Antibody variants against cell division protein ZapA

The target is ZapA from Alphaproteobacteria: MPEVDIIINNREHKIACSEGEENRVKELANLLNEEVSNIANTIGQIGDVKLMVLAAITILDKNQDILDEAVKNIDDSTKKLEKIFNIIDKQ

The starting antibody Fv, numbered sequentially along each chain, is: VH: EVQLVQSGAEVKKPGSSVKVSCKASGGSSRVYLLSWVRQAPGQGLEWMGAIISLVGVVNYAQKFQGRVTITADESTSTAYMELSSLRSEDTAVYYCARAKLITPYLAYWGQGTLVTVSS VL: NFMLTQPHSVSESPGKTVTISCTRSSGSIGDNYVQWYQQRPGSAPTTVIYEDNKRPSGVPDRFSGSIDSSSNSASLTISGLKTEDEADYYCQSHDSSQHAIIFGGGTKLTVL

Predicted complex (target, then binder):
């Protein structure tokens, strides 16, 4: 089982992963590290566990906002299409 | 969408203290950075400090260290800024401003609270 | 802490383009995101640019932000200038070493 080395808040971690997933795990770890680093730069080194918890909540909240916006855009587009179909059907 | 409503204007004597409140409504996030920023008449914006929700860490601007106390009451969604040993130079409009999450971007601003220090 | 230096005032005619500079005194301007706030008299500041070059919903696309590493500065550019754009403008960044929010001194924009 392959292992990848990732860096979070200037600490190296070894993570086991499925063969062929090494680059994906590294990419996700880089995204996590970006968020952890941003929080630490904003509020200070308050401890790795607290920083990771805050980063996880922040990422989950950002992802929920993206999902909510996408659903709204799909709903708006559906309403526009329904309006167009209603016009066509009346003809 | 977060709305911040601050307490009303205050007139204070030199040497006293003032405590300004900032009540938040709306928004779903429980993790955020809330800052206090003041503006003296005809002057620019001056950051005083910030509190990080959930963990309760407070970062103070060096100029105000020792005179300012920033607190929050999560049960009422209200933050407080207390400035002690008031001087005439502390006459200003005091704003609370809140980031989306833990970023230095001040996305939401309260209406401001005028504190006048005069004898 | 580093300082952010803005011109005290700028002026330009309606329909023209104005650029307000924000120069960082030490460290790199690119190390931390820059925000721009607009403040009209008697009102709280409002955001016109965040994270260097992004506009909040409702801010016209004639407002733009940029970073220039060679001059160590950020810029707010307002094209198609309107009289309603007359306000004070503040740049803002963050000092990661002190965990402090830093404001520029402010620029009064006059639309003649």
């Amino acid at each position: 089982m392959p292992e990848v080395d990732i860096i979070i808040n200037n600490r190296e971690h070894k993570i086991a992963c499925s063969e062929g997933e090494e680059n994906r795990v590294k990419e996700l770890a880089n995204l996590l590290n970006e968020e952890v680093s941003n929080i630490a730069n904003t509020i200070g080194q308050i401890g790795d566990v607290k920083l990771m918890v805050l980063a996880a909540i922040t990422i989950l909240d950002k992802n929920q906002d993206i999902l909510d916006e996408a659903v709204k855009n799909i709903d708006d587009s559906t309403k526009k299409l329904e309006k167009i179909f209603n016009i066509i059907d009346k003809q | 969408e977060v709305q911040l409503v601050q307490s009303g204007a205050e007139v204070k004597k030199p040497g006293s203290s003032v405590k300004v409140s900032c009540k938040a409504s709306g928004g779903s996030s429980r993790v955020y950075l809330l800052s206090w920023v003041r503006q003296a008449p005809g002057q620019g914006l001056e950051w005083m400090g910030a509190i990080i929700s959930l963990v309760g860490v407070v970062n103070y601007a060096q100029k105000f260290q020792g005179r300012v106390t920033i607190t929050a009451d999560e049960s009422t969604s209200t933050a407080y800024m207390e400035l002690s040993s008031l001087r005439s130079e502390d006459t200003a409009v005091y704003y609370c401003a809140r980031a989306k999450l833990i970023t230095p971007y001040l996305a939401y601003w309260g209406q401001g609270t005028l504190v006048t220090v005069s004898s | 802490n580093f300082m952010l230096t803005q011109p005290h005032s700028v002026s330009e005619s309606p329909g023209k383009t104005v650029t307000i500079s924000c120069t960082r005194s030490s460290g790199s301007i690119g190390d931390n995101y820059v925000q721009w706030y607009q403040q009209r008299p008697g009102s709280a500041p409002t955001t016109v640019i965040y994270e260097d070059n992004k506009r909040p919903s409702g801010v016209p696309d004639r407002f733009s932000g940029s970073i220039d590493s060679s001059s160590n500065s950020a810029s707010l550019t307002i094209s198609g200038l309107k009289t309603e754009d007359e306000a004070d403008y503040y740049c803002q960044s963050h000092d990661s070493s002190q965990h402090a929010i830093i404001f520029g001194g402010g620029t009064k924009l006059t639309v003649l």

All structures and binding outcomes here are predicted by computation, not measured in a laboratory.

Q: In the starting design, heavy-chain I52 rests against target I43, and light-chain S96 against target N41. For binding, is heavy-chain I52M with light-chain S96H an upgrade or a downgrade?

A: Neither; the prediction is a sideways move. Both new residues keep the old contacts, and the longer methionine also reaches target L54, with no evident benefit. The starting design remains the current lead.

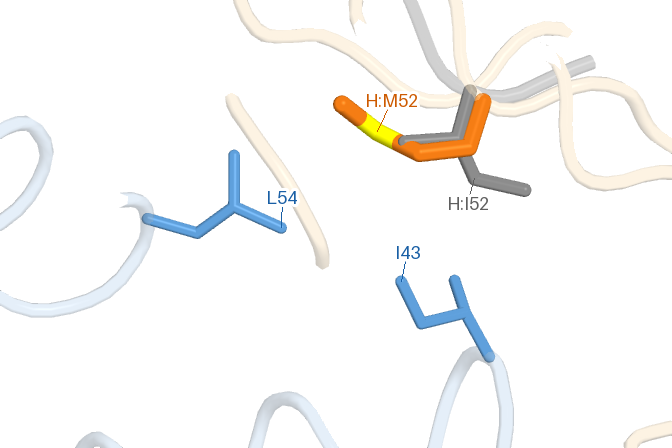
Heavy-chain I52M beside target I43 and L54, with the old side chain gray, the new one orange and target residues blue. Dashes in these pictures mark polar contacts in a single prediction; the description keeps to bonds found in a majority of the models.

Q: Heavy-chain S28 grazes target D61, and heavy-chain N59 hydrogen-bonds to the backbone of target I43. Can the S28E/N59R design out-bind the current lead?

A: No, it is predicted to tie. Arginine keeps the backbone bond, while glutamate finds no lasting partner. Elsewhere, heavy-chain L101 loses target D61 and light-chain H99 loses target T42. Neither mutation is kept.

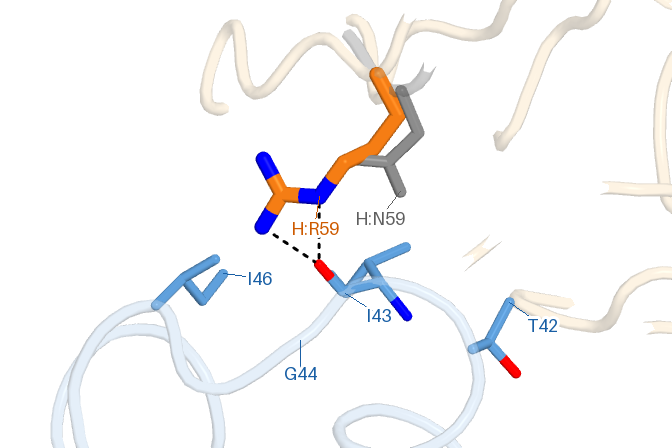
Heavy-chain N59R with target T42, I43, G44 and I46.

Q: Light-chain H94 lies against target T42 and hydrogen-bonds to its backbone. Is binding better after H94T, or not?

A: Predicted binding is worse, so the current lead stays. The complex cannot be modelled reliably, leaving the new contacts unknown. Threonine may simply be too short to fill the space beside target T42.

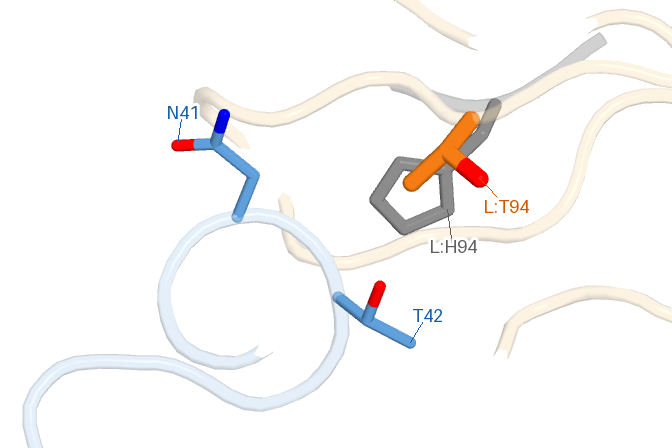
Light-chain H94T with target N41 and T42.

Q: Heavy-chain R30 has no stable contact with the target, while light-chain H94 has its packing and hydrogen bond at target T42. Is heavy-chain R30T with light-chain H94L an improvement over the current lead?

A: Yes, a predicted improvement, and it becomes the current lead. Leucine gives up the hydrogen bond but still presses against target T42, which suggests that filling this space matters more than the bond. The new threonine brushes target I57, and light-chain H99 gains packing against target N41. Either mutation, or both, could be responsible.

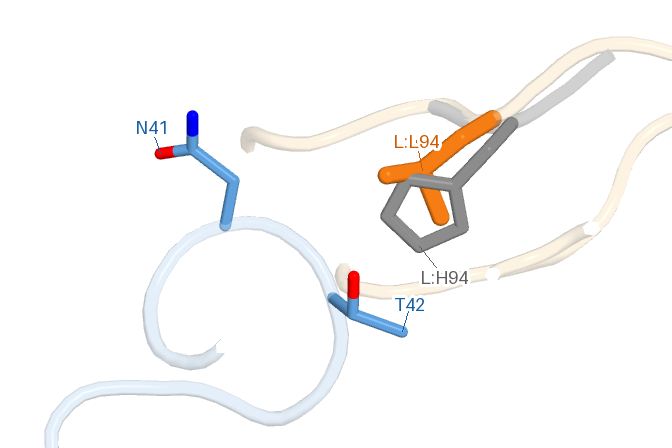
Light-chain H94L with target N41 and T42.

Q: Heavy-chain L101, in CDR-H3, sits against T58, D61 and K62 on a target helix. Does the L101Y design hold on to the target more tightly?

A: Seemingly yes, according to the prediction, and this design becomes the current lead. Tyrosine keeps those contacts and adds a hydrogen bond to target D65, while light-chain L94 picks up target N41. The ring probably preserves the packing while placing a hydroxyl on a charged surface, something leucine cannot do.

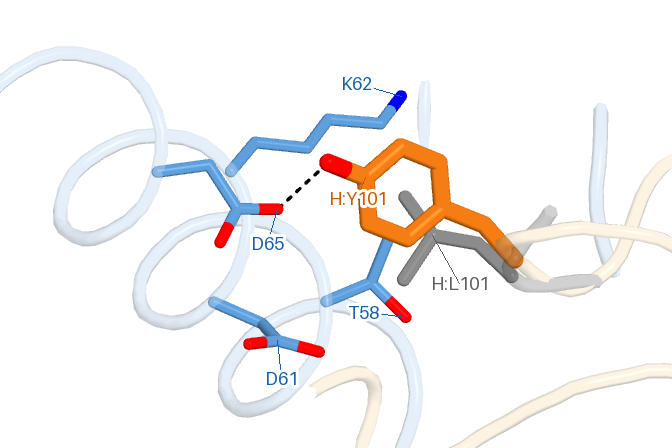
Heavy-chain L101Y with target T58, D61, K62 and D65.

Q: Heavy-chain T30 now leans on target I57 and makes a backbone hydrogen bond to target D61, while heavy-chain I52 still meets target I43. Is T30I/I52T an upgrade or a downgrade for binding?

A: A computed upgrade, and both mutations join the current lead. Heavy-chain I30 only skims target D61, and T52 keeps target I43. In CDR-H2, heavy-chain L54 gains packing against target L54, and heavy-chain N59 against target I43. The smaller threonine may let this loop settle closer, though neither mutation is tested alone.

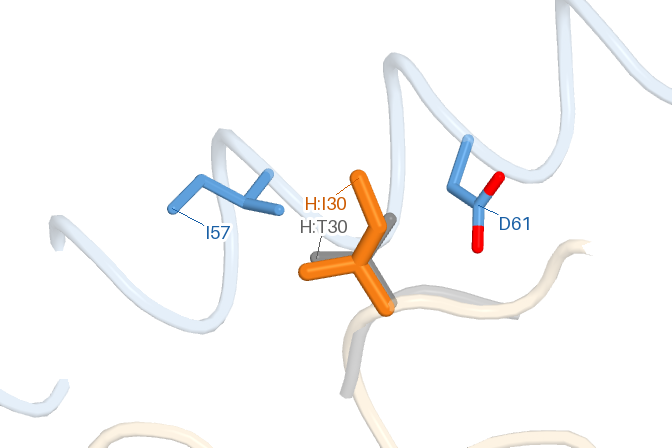
Heavy-chain T30I with target I57 and D61.

Q: Heavy-chain I30 lightly touches target D61, and heavy-chain K100 forms a salt bridge with target D65. Can I30V/K100R out-bind the current lead?

A: No, the two tie in the prediction, and the current lead stands. Valine keeps the faint contact, but arginine loses the salt bridge despite its positive charge. That bridge may contribute little.

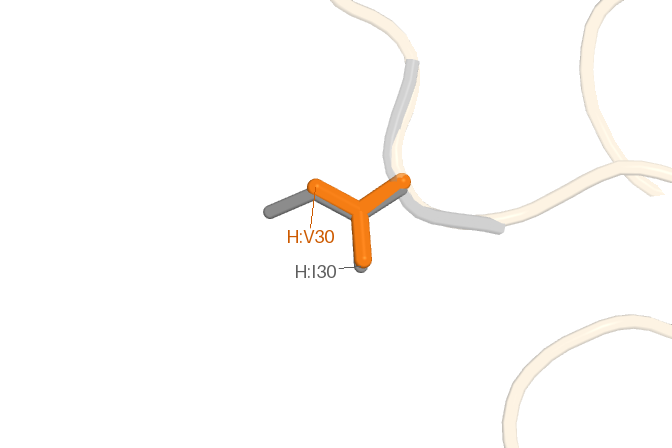
Heavy-chain I30V, with no target residue near enough to be drawn.

Q: Heavy-chain S28 grazes target D61 and D65, while heavy-chain I102 nestles among target I39, T42 and L54. Is binding better after S28G/I102Q, or not?

A: It is predicted to be worse, and the pair is dropped. Glycine makes no lasting contact, and glutamine retains only target I39. Heavy-chain L54 loses its packing and heavy-chain K100 its salt bridge. A polar amide probably suits this largely hydrophobic patch poorly, although glycine could also loosen CDR-H1.

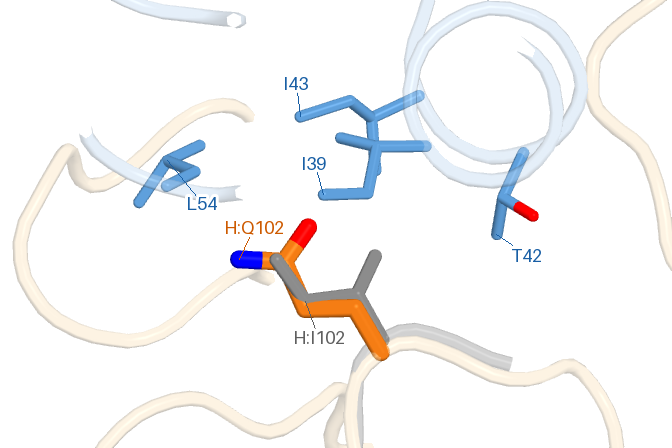
Heavy-chain I102Q with target I39, T42, I43 and L54.

Q: Heavy-chain S53 and L54 both meet target L54, the serine only faintly. Is the S53T/L54K design an improvement for binding?

A: No, it is modelled as on par and is not kept. Neither new residue holds a contact. Heavy-chain V31 loses target I57, and target I43 trades heavy-chain T52 for I102. The packing from heavy-chain L54 therefore seems dispensable, or is offset by this rearrangement.

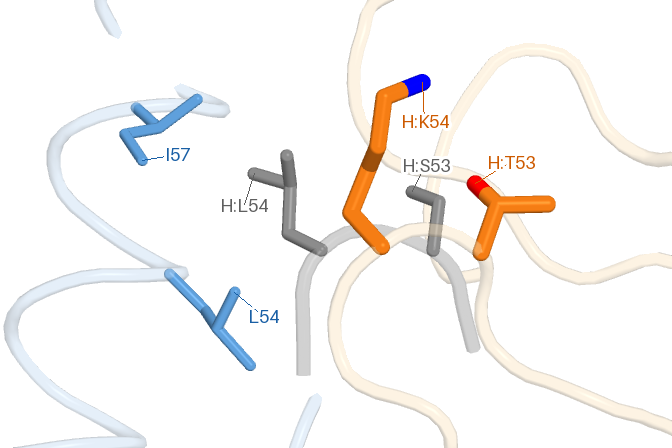
Heavy-chain S53T/L54K with target L54 and I57.

Q: Heavy-chain V57 touches I46 in a target loop, while heavy-chain N59 lies against target I43 and bonds to its backbone. Does V57M/N59Y grip the target more tightly?

A: Seemingly not; its predicted grip loosens, and the current lead stays. Both new residues keep the old contacts, but others shift. Light-chain N32 and S96 gain hydrogen bonds to target N41, and heavy-chain I102 reaches target I43. Meanwhile, heavy-chain L54, light-chain L94 and light-chain H99 lose packing against target L54, T42 and N41, respectively. The bulkier side chains may disturb the overall fit, but the contacts give no clear explanation.

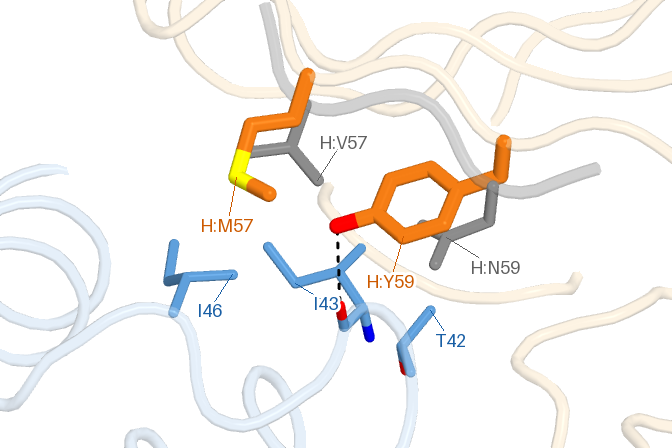
Heavy-chain V57M/N59Y with target T42, I43 and I46.

Q: Heavy-chain T103 brushes target N38 and T42, and heavy-chain P104 just reaches target T42. Is T103Q/P104A an upgrade or a downgrade?

A: Neither; predicted binding moves sideways, and the current lead is unchanged. The light contacts disappear, suggesting that this part of CDR-H3 carries little of the interface.

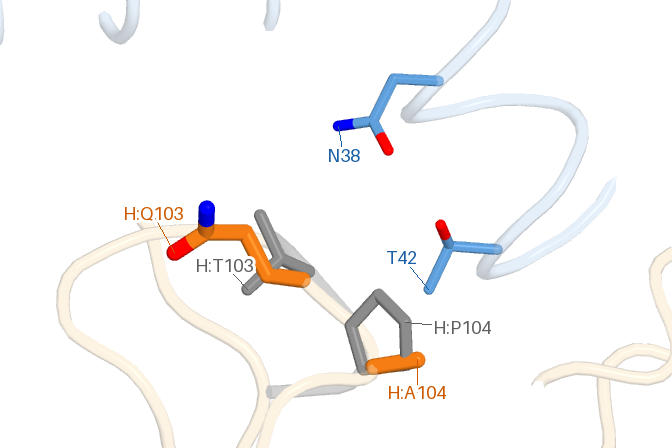
Heavy-chain T103Q/P104A with target N38 and T42.

Q: Heavy-chain I102 fits against target I39, T42 and L54. Is binding better after I102V alone, or not?

A: Not better; it is computed to be about the same, so isoleucine stays. Valine holds target I39 and T42, though both it and heavy-chain L54 let go of target L54. Heavy-chain I30 gains a backbone hydrogen bond to target D61. A slightly smaller hydrophobic side chain appears sufficient here.

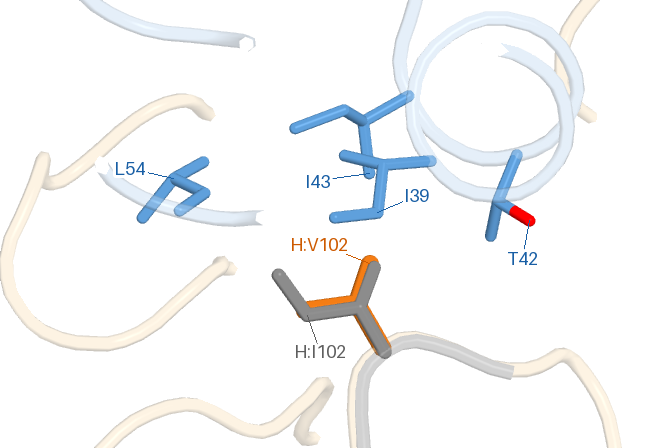
Heavy-chain I102V with target I39, T42, I43 and L54.

Q: Heavy-chain S28 sits at the fringe of target D61 and D65, and heavy-chain I102 contacts target I39, T42 and L54. Does S28K/I102Q improve on the current lead?

A: No, it is a predicted step backward and is set aside. Lysine forms a salt bridge with target D68, but glutamine only skims target I39, T42 and I43. The heavy-chain K100 salt bridge goes, as does some packing by heavy-chain N59 and light-chain H99. Both designs containing I102Q fare worse, which points to the glutamine without isolating it.

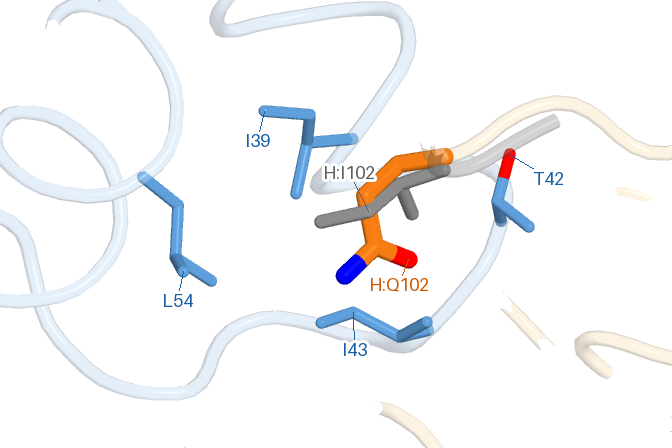
Heavy-chain I102Q beside target I39, T42, I43 and L54.

Q: Heavy-chain V31 rests on target I57, while heavy-chain Y101 covers target T58, D61 and K62 and hydrogen-bonds to D65. Does V31S/Y101D hold the target more tightly?

A: Seemingly not; its predicted grip is far weaker, and the current lead stays. No dependable structure emerges to show the new contacts. Aspartate would remove the ring and put a negative charge near target D61 and D65, while serine would offer target I57 less hydrophobic surface. Both may contribute.

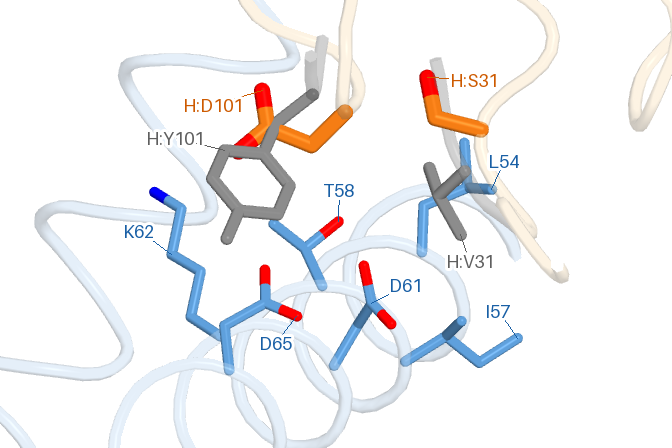
Heavy-chain V31S/Y101D with target L54, I57, T58, D61, K62 and D65.

Q: Heavy-chain V31 and V57 touch target I57 and I46, respectively. Can V31Y/V57G out-bind the current lead?

A: No, the prediction is a tie, and neither mutation is kept. Tyrosine retains target I57 and adds packing and a hydrogen bond at target D61, while glycine loses target I46. Heavy-chain L33, V55 and I102 gain contacts as heavy-chain L54, N59 and K100 lose some. The gains and losses may cancel.

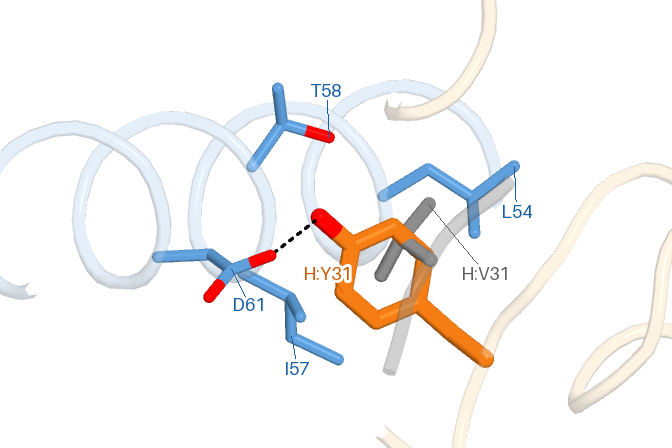
Heavy-chain V31Y with target L54, I57, T58 and D61.

The best design overall carries heavy-chain R30I/I52T/L101Y and light-chain H94L. Its predicted binding is far better than that of the starting design, and its interface is modelled with moderate confidence.

Its sequence is: VH: EVQLVQSGAEVKKPGSSVKVSCKASGGSSIVYLLSWVRQAPGQGLEWMGAITSLVGVVNYAQKFQGRVTITADESTSTAYMELSSLRSEDTAVYYCARAKYITPYLAYWGQGTLVTVSS VL: NFMLTQPHSVSESPGKTVTISCTRSSGSIGDNYVQWYQQRPGSAPTTVIYEDNKRPSGVPDRFSGSIDSSSNSASLTISGLKTEDEADYYCQSLDSSQHAIIFGGGTKLTVL

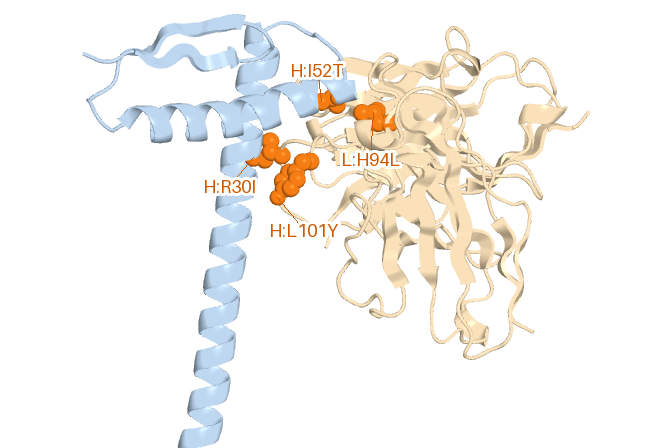
The whole final complex, with the target pale blue, the binder pale orange and side chains that differ from the start as orange spheres.

Against ZapA, the predictions favor an interface built around CDR-H3. They prefer tyrosine at heavy-chain 101, lying across target T58, D61 and K62 and bonding to D65, and isoleucine or valine at heavy-chain 102, against target I39 and T42. Around target N41 to I46, the favored arrangement combines packing from light-chain L94 and compact heavy-chain T52 and V57 with hydrogen bonds from heavy-chain N59 and light-chain H99 to the target backbone. Heavy-chain 53, 54, 100, 103 and 104 appear more forgiving.

The predictions argue against threonine at light-chain 94. From paired mutations, they also disfavor glutamine at heavy-chain 102, enlarging heavy-chain 57 and 59 together, and above all aspartate at heavy-chain 101, beside the target's acidic residues, combined with serine at heavy-chain 31.